An arginine on one strand of the target offered a binder both a positive charge to pair with and a long hydrocarbon stem to lie against. The target was the pyridoxamine 5'-phosphate oxidase N-terminal domain-containing protein of Candidatus Gottesmanbacteria, and its partner was a 92-residue minibinder. All structures, and all verdicts on whether binding rose, fell or held, were computed rather than measured.

Target sequence: MNTKNKNIIKDILQATPLLSMASITKDGKSWICTAFYAYDDKLKLYFLTPPTTQHSKNLEKNASVAISVFDTHQNPDDKKRGLQIFGACHKAAGNEIEKGLRIYGKRFVDFGKKILSPEDIEKSKMHSRFYVVVPQKIKIFDELVFGEEIWVTVVI

Starting binder: GFFSSFPILTDDPDEARELFAYIAGQGLIYVEDKFEKAGEKDLAKKADKLVKDYFKDIFGDKDLSVEEIKEKQKELAKEFDDILEELEKRRQ

Modelled complex:
């Protein structure tokens, strides 16, 4: 992936901290959820959700996901931008958990204060878990850079 | 000690490793913040290496029982307490 495209992706991720994620139910139907997320230098996305949710149960059966990241306050006349991300999502394990805690806490300061306090772990925070999206393909929509109605596809 | 009171309430070794990682990761971030603010970079590096070594032990050995994982948590908690005590001695 060239540096220009990676920088455009990071700019969009940095500007828009809420994702919408599509997952597949055990019956093969679509499901959708939203989450705040942080990202790393390899463009993996880290978010918190309870393992008991429907979307978490979907991921146990089928890790395939599609994700949209875009600013919902865009007007039709604006030069639009957004990402469509295709890949797999799994529950964080090992050092992925420590990484999630660091980058998520830095991005969301109020949450970071809570996750840095051992007292808060016992009270409520241990029922949510980090999940990691590993991108395989990213479609970039950036009309200022690529022109109107043009997507650029990057394979990871 | 400060970190030794976090319960691992499961009989599943995989879930116990998961909870260990959350407790250890939170502990590391907490002590690193204190060490960086105090200018004690060697203590921050010591804490980071300590957690990395425990993660290798916990996630590298598939045969650990829940009780062995709980014991490693108690050991790590004591190590964090010792490093924090060293910080307090330096501040005196």
């Amino acid at each position: 992936m060239n540096t220009k495209n990676k920088n455009i992706i990071k700019d969009i991720l940095q500007a828009t901290p809420l994702l919408s994620m599509a997952s597949i139910t055990k019956d093969g139907k679509s499901w959708i959820c939203t989450a705040f997320y942080a990202y790393d230098d390899k463009l993996k996305l880290y978010f918190l959700t309870p393992p008991t949710t429907q979307h978490s149960k979907n991921l146990e059966k089928n890790a395939s996901v599609a994700i949209s990241v875009f600013d919902t306050h865009q007007n039709p006349d604006d030069k639009k931008r957004g990402l469509q991300i295709f890949g797999a999502c799994h529950k964080a394990a090992g050092n992925e958990i420590e990484k999630g805690l660091r980058i998520y806490g830095k991005r969301f300061v109020d949450f970071g204060k809570k996750i840095l306090s051992p007292e808060d772990i016992e009270k409520s925070k241990m029922h949510s878990r980090f999940y990691v999206v590993v991108p395989q393909k990213i479609k970039i929509f950036d009309e200022l850079v690529f022109g109107e109605e043009i997507w650029v596809t990057v394979v990871i | 000690g400060f970190f030794s009171s976090f319960p691992i309430l499961t009989d599943d070794p995989d879930e116990a490793r998961e909870l260990f990682a959350y407790i250890a990761g939170q502990g590391l971030i907490y002590v690193e913040d204190k060490f960086e603010k105090a200018g004690e970079k060697d203590l921050a590096k010591k804490a980071d290496k300590l957690v990395k070594d425990y993660f290798k032990d916990i996630f590298g050995d598939k045969d650990l029982s829940v009780e062995e994982i709980k014991e490693k948590q108690k050991e790590l908690a004591k190590e964090f307490d010792d490093i924090l005590e060293e910080l307090e001695k330096r501040r005196q």

That arginine, Arg129, lay with Lys91 and Phe130 on the target's strands, beside a helical surface bearing Ile97, Glu98, Leu101, Arg102, Ile115 and Leu116. Each variant changed the binder alone and was compared with the parent sequence, the best design up to that point.

## Variant 1: positions 28 and 29

Leu28Phe + Ile29Arg replaced side chains resting on target Glu98 and on Leu101 and Arg102, respectively. In the parent sequence, the pair was predicted to be unfavorable to binding. No reliable complex emerged. An arginine facing Arg102 may have been repelled, although the bulkier phenylalanine could also have contributed.

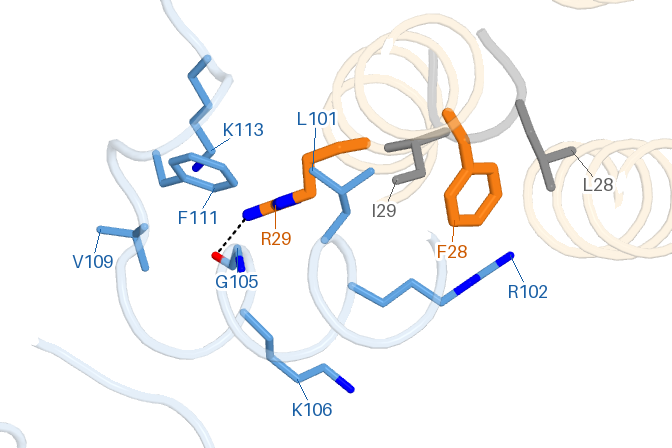
Leu28Phe + Ile29Arg near target Leu101 and Arg102, with old side chains gray, new ones orange and target residues blue. Throughout, dashed lines are the polar contacts of just the one model drawn; only those that persist from model to model count as bonds in the text.

## Variant 2: position 80

Phe80Leu altered a third-helix residue with no lasting target contact. Versus the parent, the modelled variant was probably the weaker binder. Leu80 also stayed clear of the target, while binder Tyr30 gained target Leu116 and binder Phe55 lost target Asn95. These contacts did not explain the decline, which may have arisen within the binder's fold.

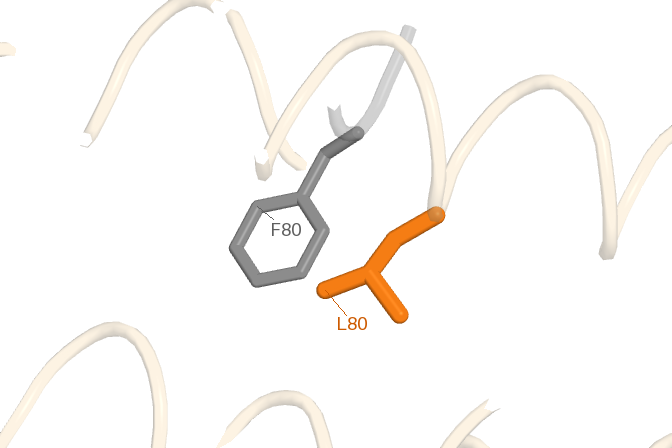
Phe80Leu, with no target residue near enough to draw.

## Variant 3: positions 25, 26 and 51

In Gly25Gln + Gln26Phe + Val51Phe, the glycine had grazed target Glu98 and Leu101, the glutamine had lain on Ile115, and the valine had made no consistent contact. Modelled with the target, the variant was seemingly a far weaker binder. Its placement was uncertain. Every change added bulk, and crowding was plausible where glycine had allowed the helix a close approach.

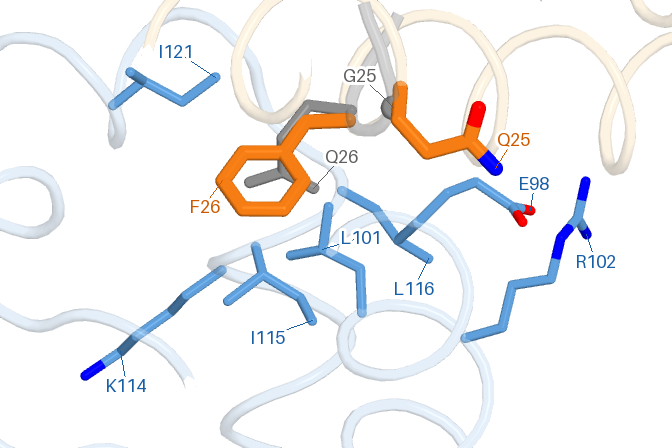
Gly25Gln and Gln26Phe, overlaid on the parent's pose near target Glu98, Leu101 and Ile115.

## Variant 4: positions 21, 28 and 29

Ala21Leu + Leu28Asn + Ile29Arg changed the residues covering target Ile97, Glu98, and Leu101 with Arg102. The combination was predicted to be highly unfavorable to binding. No dependable pose was found. Arg29 was shared with variant 1, strengthening the suspicion of charge repulsion without isolating it.

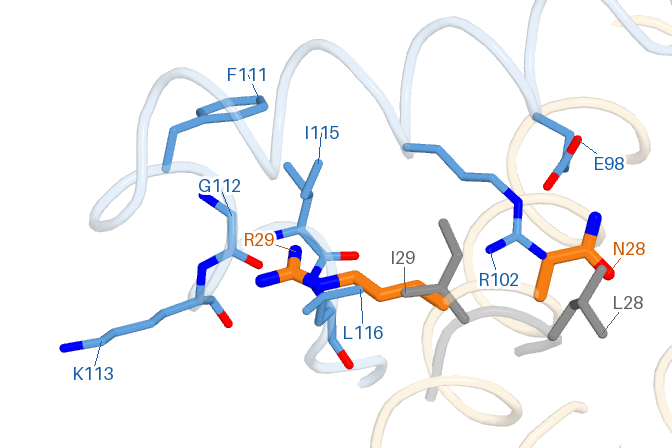
Leu28Asn and Ile29Arg, overlaid on the parent's pose near target Glu98, Arg102 and Ile115.

## Variant 5: positions 2 and 22

Phe2Tyr + Tyr22Glu changed a loop residue without regular contacts and a ring nestled among target Ile97, Met126, Arg129 and Phe130, hydrogen-bonded to the Phe130 backbone. Against the parent, the variant was expected to be much the weaker binder. It could not be placed with confidence. The likelier cause was glutamate, which would bring a charge into largely nonpolar surroundings while filling less space.

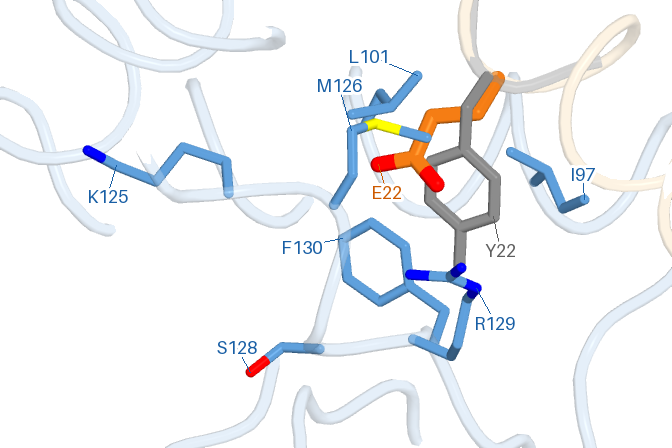
Tyr22Glu, overlaid on the parent's pose among target Ile97, Met126, Arg129 and Phe130.

## Variant 6: position 18

Glu18Tyr removed a carboxylate that formed salt bridges with target Lys91 and Arg129, from a side chain that also lay along the arginine. The modelled variant appeared to bind far more weakly. No convincing complex remained. As this change came alone, it implicated position 18 directly: a large neutral ring presumably could not replace an acid between positive charges.

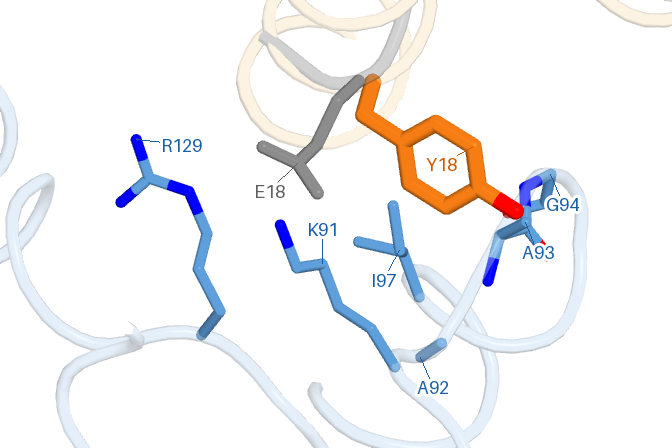
Glu18Tyr, overlaid on the parent's pose beside target Lys91 and Arg129.

## Variant 7: positions 6 and 26

Phe6Tyr + Gln26Ile changed a loop ring touching target Pro118 and Ile121 and a glutamine resting on Ile115. The pair was predicted to favor binding, and the variant became the parent sequence. Tyr6 kept Ile121, Ile26 reached both Leu101 and Ile115, and binder Tyr30 settled on target Leu116. Isoleucine plausibly suited this oily patch better than an amide, though neither change was tested alone.

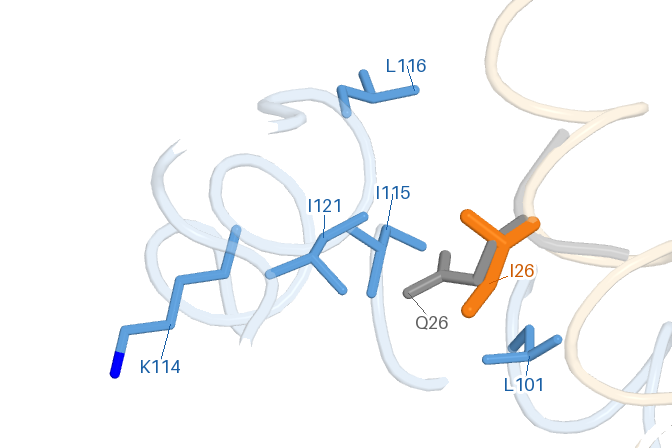
Gln26Ile beside target Leu101, Ile115 and Leu116.

## Variant 8: positions 2 and 55

In Phe2Leu + Phe55Glu, the first ring had by now rested on target Pro118, while the second skimmed Gly94, Asn95 and Glu98. Versus the parent, the variant was predicted to bind about equally well, and it was not retained. Leu2 kept Pro118, but Glu55 approached the like charge of target Glu98. Binder Glu15 gained a salt bridge to Arg129, while binder Ile29 and Phe59 lost Leu116 and Gly94, respectively. Gains and losses may have cancelled.

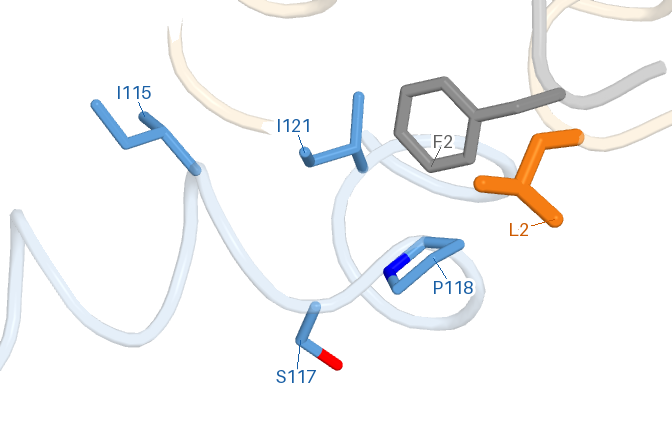
Phe2Leu near target Ile115, Pro118 and Ile121.

## Variant 9: position 33

Asp33His replaced an acid lying against target Leu116. In the modelled complex, the variant was seemingly a weaker binder. His33 found no stable contact, and the pose shifted. Binder Ile29 and Tyr30 left Leu116 and Phe2 left Pro118, while Leu9, Ile26 and Phe55 gained target Ser124, Leu116 and Ile97, respectively. The aspartate may have helped keep the helix aligned.

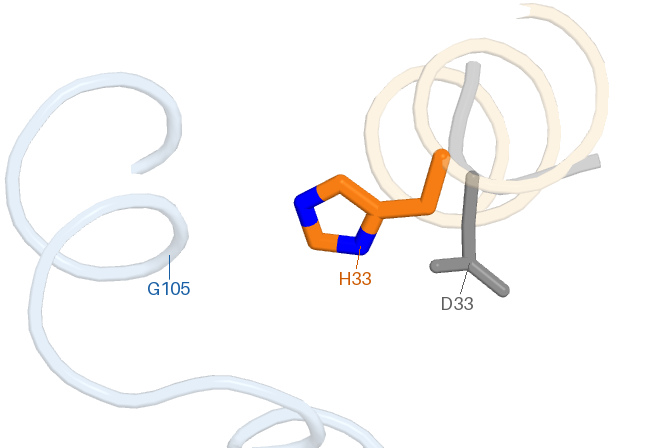
Asp33His near target Gly105, with the old binder laid onto the new pose.

## Variant 10: positions 6, 7 and 25

Tyr6Phe + Pro7Asp + Gly25Gln altered a ring on target Ile121, a proline without persistent contacts and a glycine just reaching Leu101. Together they were computed to be strongly unfavorable to binding. The pose was unresolved. Gln25 had also appeared in variant 3, again suggesting too little room, although losing proline could have loosened the binder's loop.

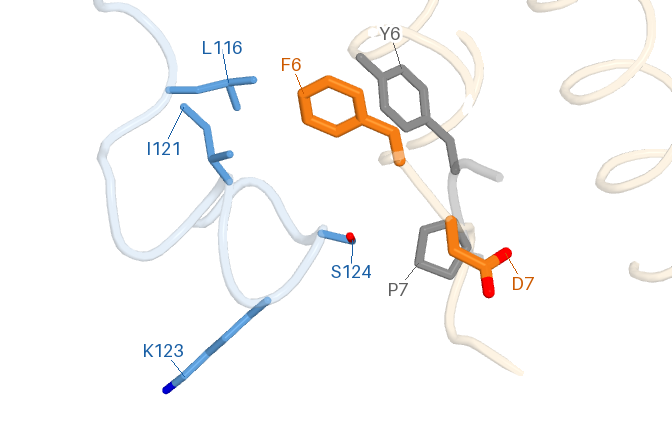
Tyr6Phe and Pro7Asp near target Leu116, Ile121 and Ser124.

## Variant 11: positions 22 and 33

Tyr22Gln + Asp33Glu lengthened the acid on target Leu116 and removed the ring that bonded to the Phe130 backbone amid Ile97, Leu101, Met126 and Arg129. Relative to the parent, the prediction was for a far weaker binder. No trustworthy pose resulted. Glutamine was uncharged, so lost aromatic packing offered an explanation shared with variant 5, though Glu33 may have contributed.

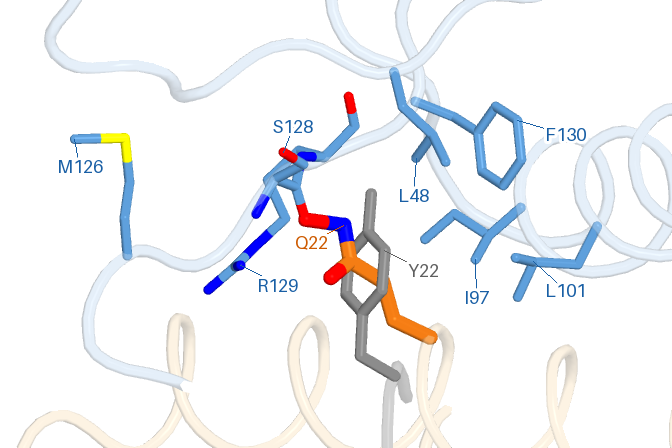
Tyr22Gln among target Ile97, Leu101, Arg129 and Phe130.

## Variant 12: position 59

Phe59Glu replaced a second-helix ring lying on target Gly94. Modelled with the target, the variant was seemingly a stronger binder, and it became the parent sequence. Glu59 only brushed Gly94. Binder Glu15 paired with target Arg129 and the binder's Leu28 backbone hydrogen-bonded to Arg102, while binder Phe2 and Ala21 lost their hold on Pro118 and Ile97. Removing the ring perhaps let the binder settle into better polar contacts.

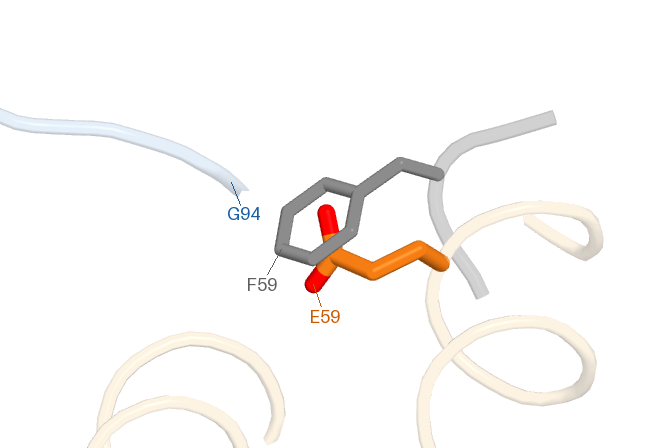
Phe59Glu beside target Gly94.

## Variant 13: position 23

Ile23Tyr changed a residue with no sustained target contact. In the parent, it was predicted to be inconsequential for binding and was set aside. Tyr23 grazed target Ser124, Lys125 and Met126. Binder Tyr6 bonded to the target's Leu116 backbone, while binder Glu15 and the Leu9 backbone engaged Lys125. These peripheral polar contacts may have offered little over contact with water.

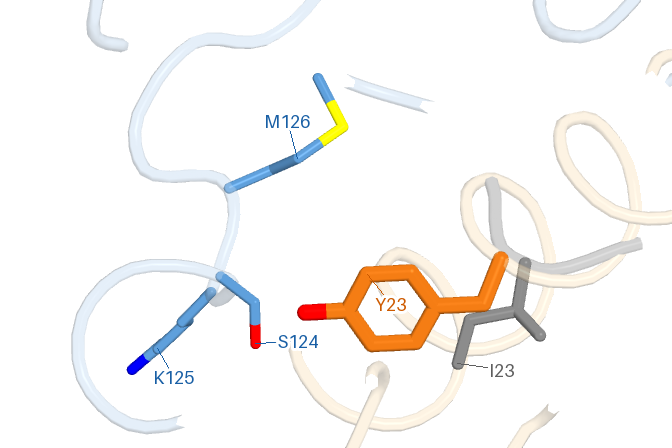
Ile23Tyr near target Ser124, Lys125 and Met126.

## Variant 14: positions 5, 32 and 55

Ser5Val + Glu32Gln + Phe55Tyr changed a serine on target Pro118, an acid paired with Arg102 and a ring on Gly94. Versus the parent, the modelled variant was probably the weaker binder. Val5 only skirted target Glu122, while Tyr55 spread over Gly94, Asn95 and Glu98. Gln32 held Arg102 by a neutral hydrogen bond, and the bond from the binder's Leu28 backbone disappeared. A looser grip on that arginine was a plausible cost.

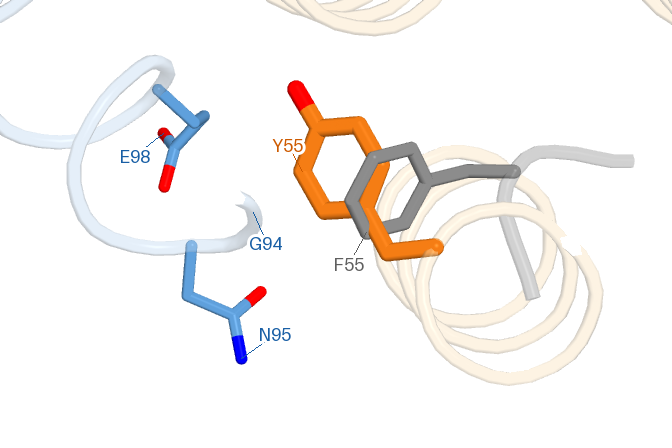
Phe55Tyr beside target Gly94, Asn95 and Glu98.

## Variant 15: positions 5, 23 and 58

In Ser5Lys + Ile23Tyr + Ile58Val, only the serine had regularly touched the target, at Pro118. The modelled variant appeared to bind more strongly and became the parent sequence. Lys5 stayed on Pro118, while Tyr23 and Val58 made no lasting contact. Ile23Tyr alone had been neutral, which hinted at the other changes, but the contacts did not account for the gain.

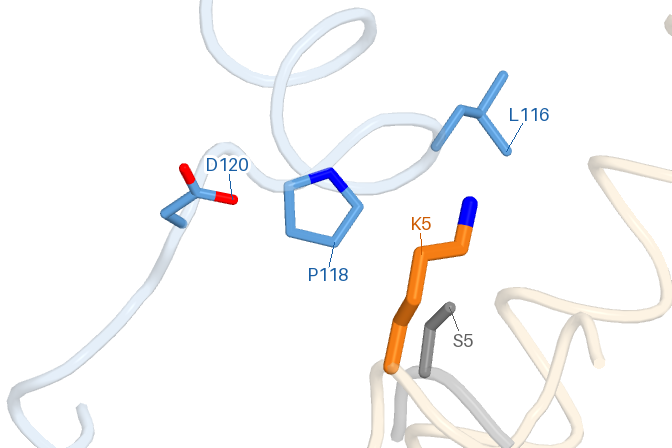
Ser5Lys near target Leu116, Pro118 and Asp120.

## Variant 16: positions 19 and 59

Leu19Phe + Glu59Phe changed residues in marginal contact with target Arg129 and Gly94, respectively. The pair was predicted to be highly unfavorable to binding. The pose moved, with Phe19 grazing target Glu122 and Phe59 back on Gly94. Binder Ala21 and Phe55 gained Ile97 and Asn95, but Lys5 left Pro118, Tyr6 lost a bond to the Ile115 backbone, and Glu15 parted from Arg129. Restoring Phe59 probably undid the benefit seen in variant 12, and Phe19 may have added to the loss.

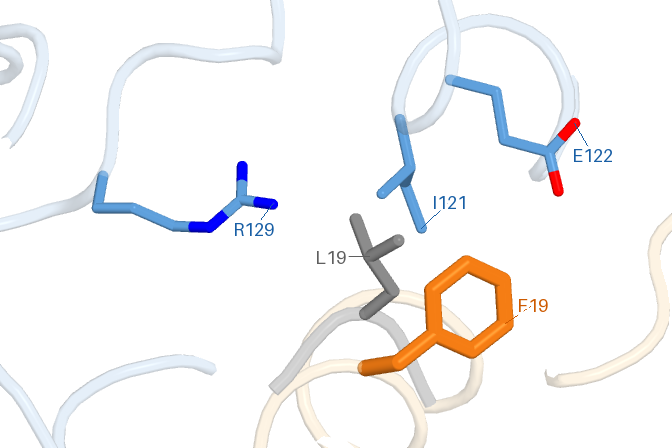
Leu19Phe near target Ile121, Glu122 and Arg129.

## Variant 17: positions 18 and 22

Glu18Ala + Tyr22Thr removed the acid bridging target Lys91 and Arg129 and the ring lodged among Ile97, Leu101, Arg129 and Phe130. Against the parent, the variant was expected to be much the weaker binder. It had no well-defined pose. The short replacements presumably reached neither the charges nor the Phe130 backbone.

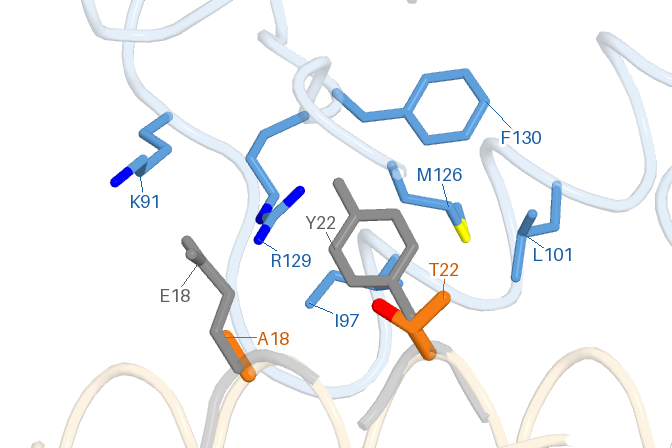
Glu18Ala + Tyr22Thr near target Lys91, Ile97, Arg129 and Phe130.

## Variant 18: positions 2, 6 and 21

In Phe2Tyr + Tyr6Phe + Ala21Asp, the phenylalanine and alanine had lightly touched target Leu116 and Ile97, while the tyrosine lay on Pro118 and bonded to the Ile115 backbone. In the modelled complex, the variant was seemingly a weaker binder. Tyr2 took over that bond and touched Pro118, Phe6 covered Pro118 and Ile121, and binder Ile29 lost Leu116. Asp21 pressed a charge against nonpolar Ile97, a likely but unisolated penalty.

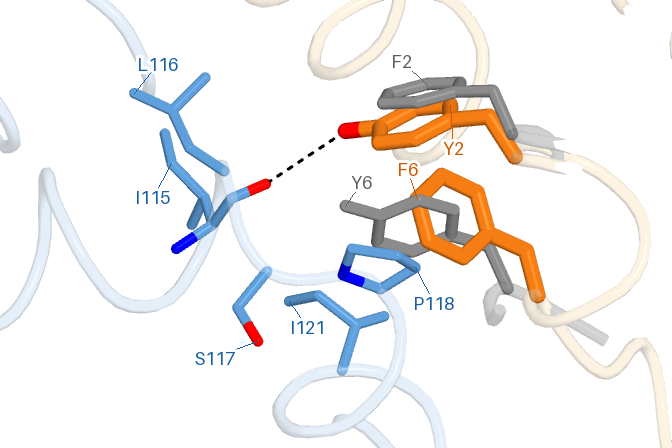
Phe2Tyr and Tyr6Phe near target Ile115, Pro118 and Ile121.

## The resulting design

Variant 15 was the best overall, carrying Ser5Lys + Phe6Tyr + Ile23Tyr + Gln26Ile + Ile58Val + Phe59Glu. Its interface was modelled with confidence, and its predicted binding was far better than that of the starting design.

Final binder: GFFSKYPILTDDPDEARELFAYYAGIGLIYVEDKFEKAGEKDLAKKADKLVKDYFKDVEGDKDLSVEEIKEKQKELAKEFDDILEELEKRRQ

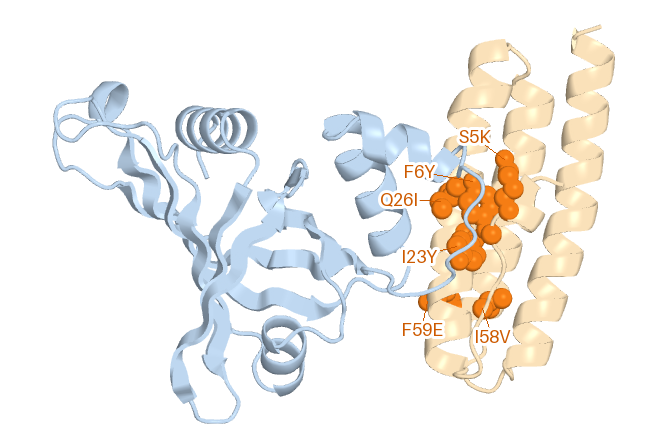
The final complex, with the target pale blue, the binder pale orange and side chains differing from the start as orange spheres.

## What the target asked of a binder

The predictions favored a first helix with a nonpolar middle and acids at either end. Binder Glu18 paired with target Lys91 and Arg129, supported by Glu15, while Glu32 met Arg102. Between them, Tyr22 supplied a ring for Ile97, Leu101 and Phe130 and a hydrogen bond to the Phe130 backbone. Every variant replacing Glu18 or Tyr22 fared far worse, although only Glu18 was changed alone.

Hydrophobic side chains were favored at binder positions 26, 29 and 30, over target Leu101, Ile115 and Leu116, with Leu28 against Glu98. At the edges, binder Lys5 and Tyr6 covered target Pro118, the tyrosine also bonding to the Ile115 backbone. Binder Phe55 rested on Gly94 but appeared replaceable, and glutamate was preferred to phenylalanine at 59.

Single changes argued against histidine at binder position 33 and leucine at 80, despite the latter's lack of target contact. With less certainty, because they came in combinations, the predictions also discouraged bulk at 25, arginine at 29, an acid at 21 and loss of the charge at 32.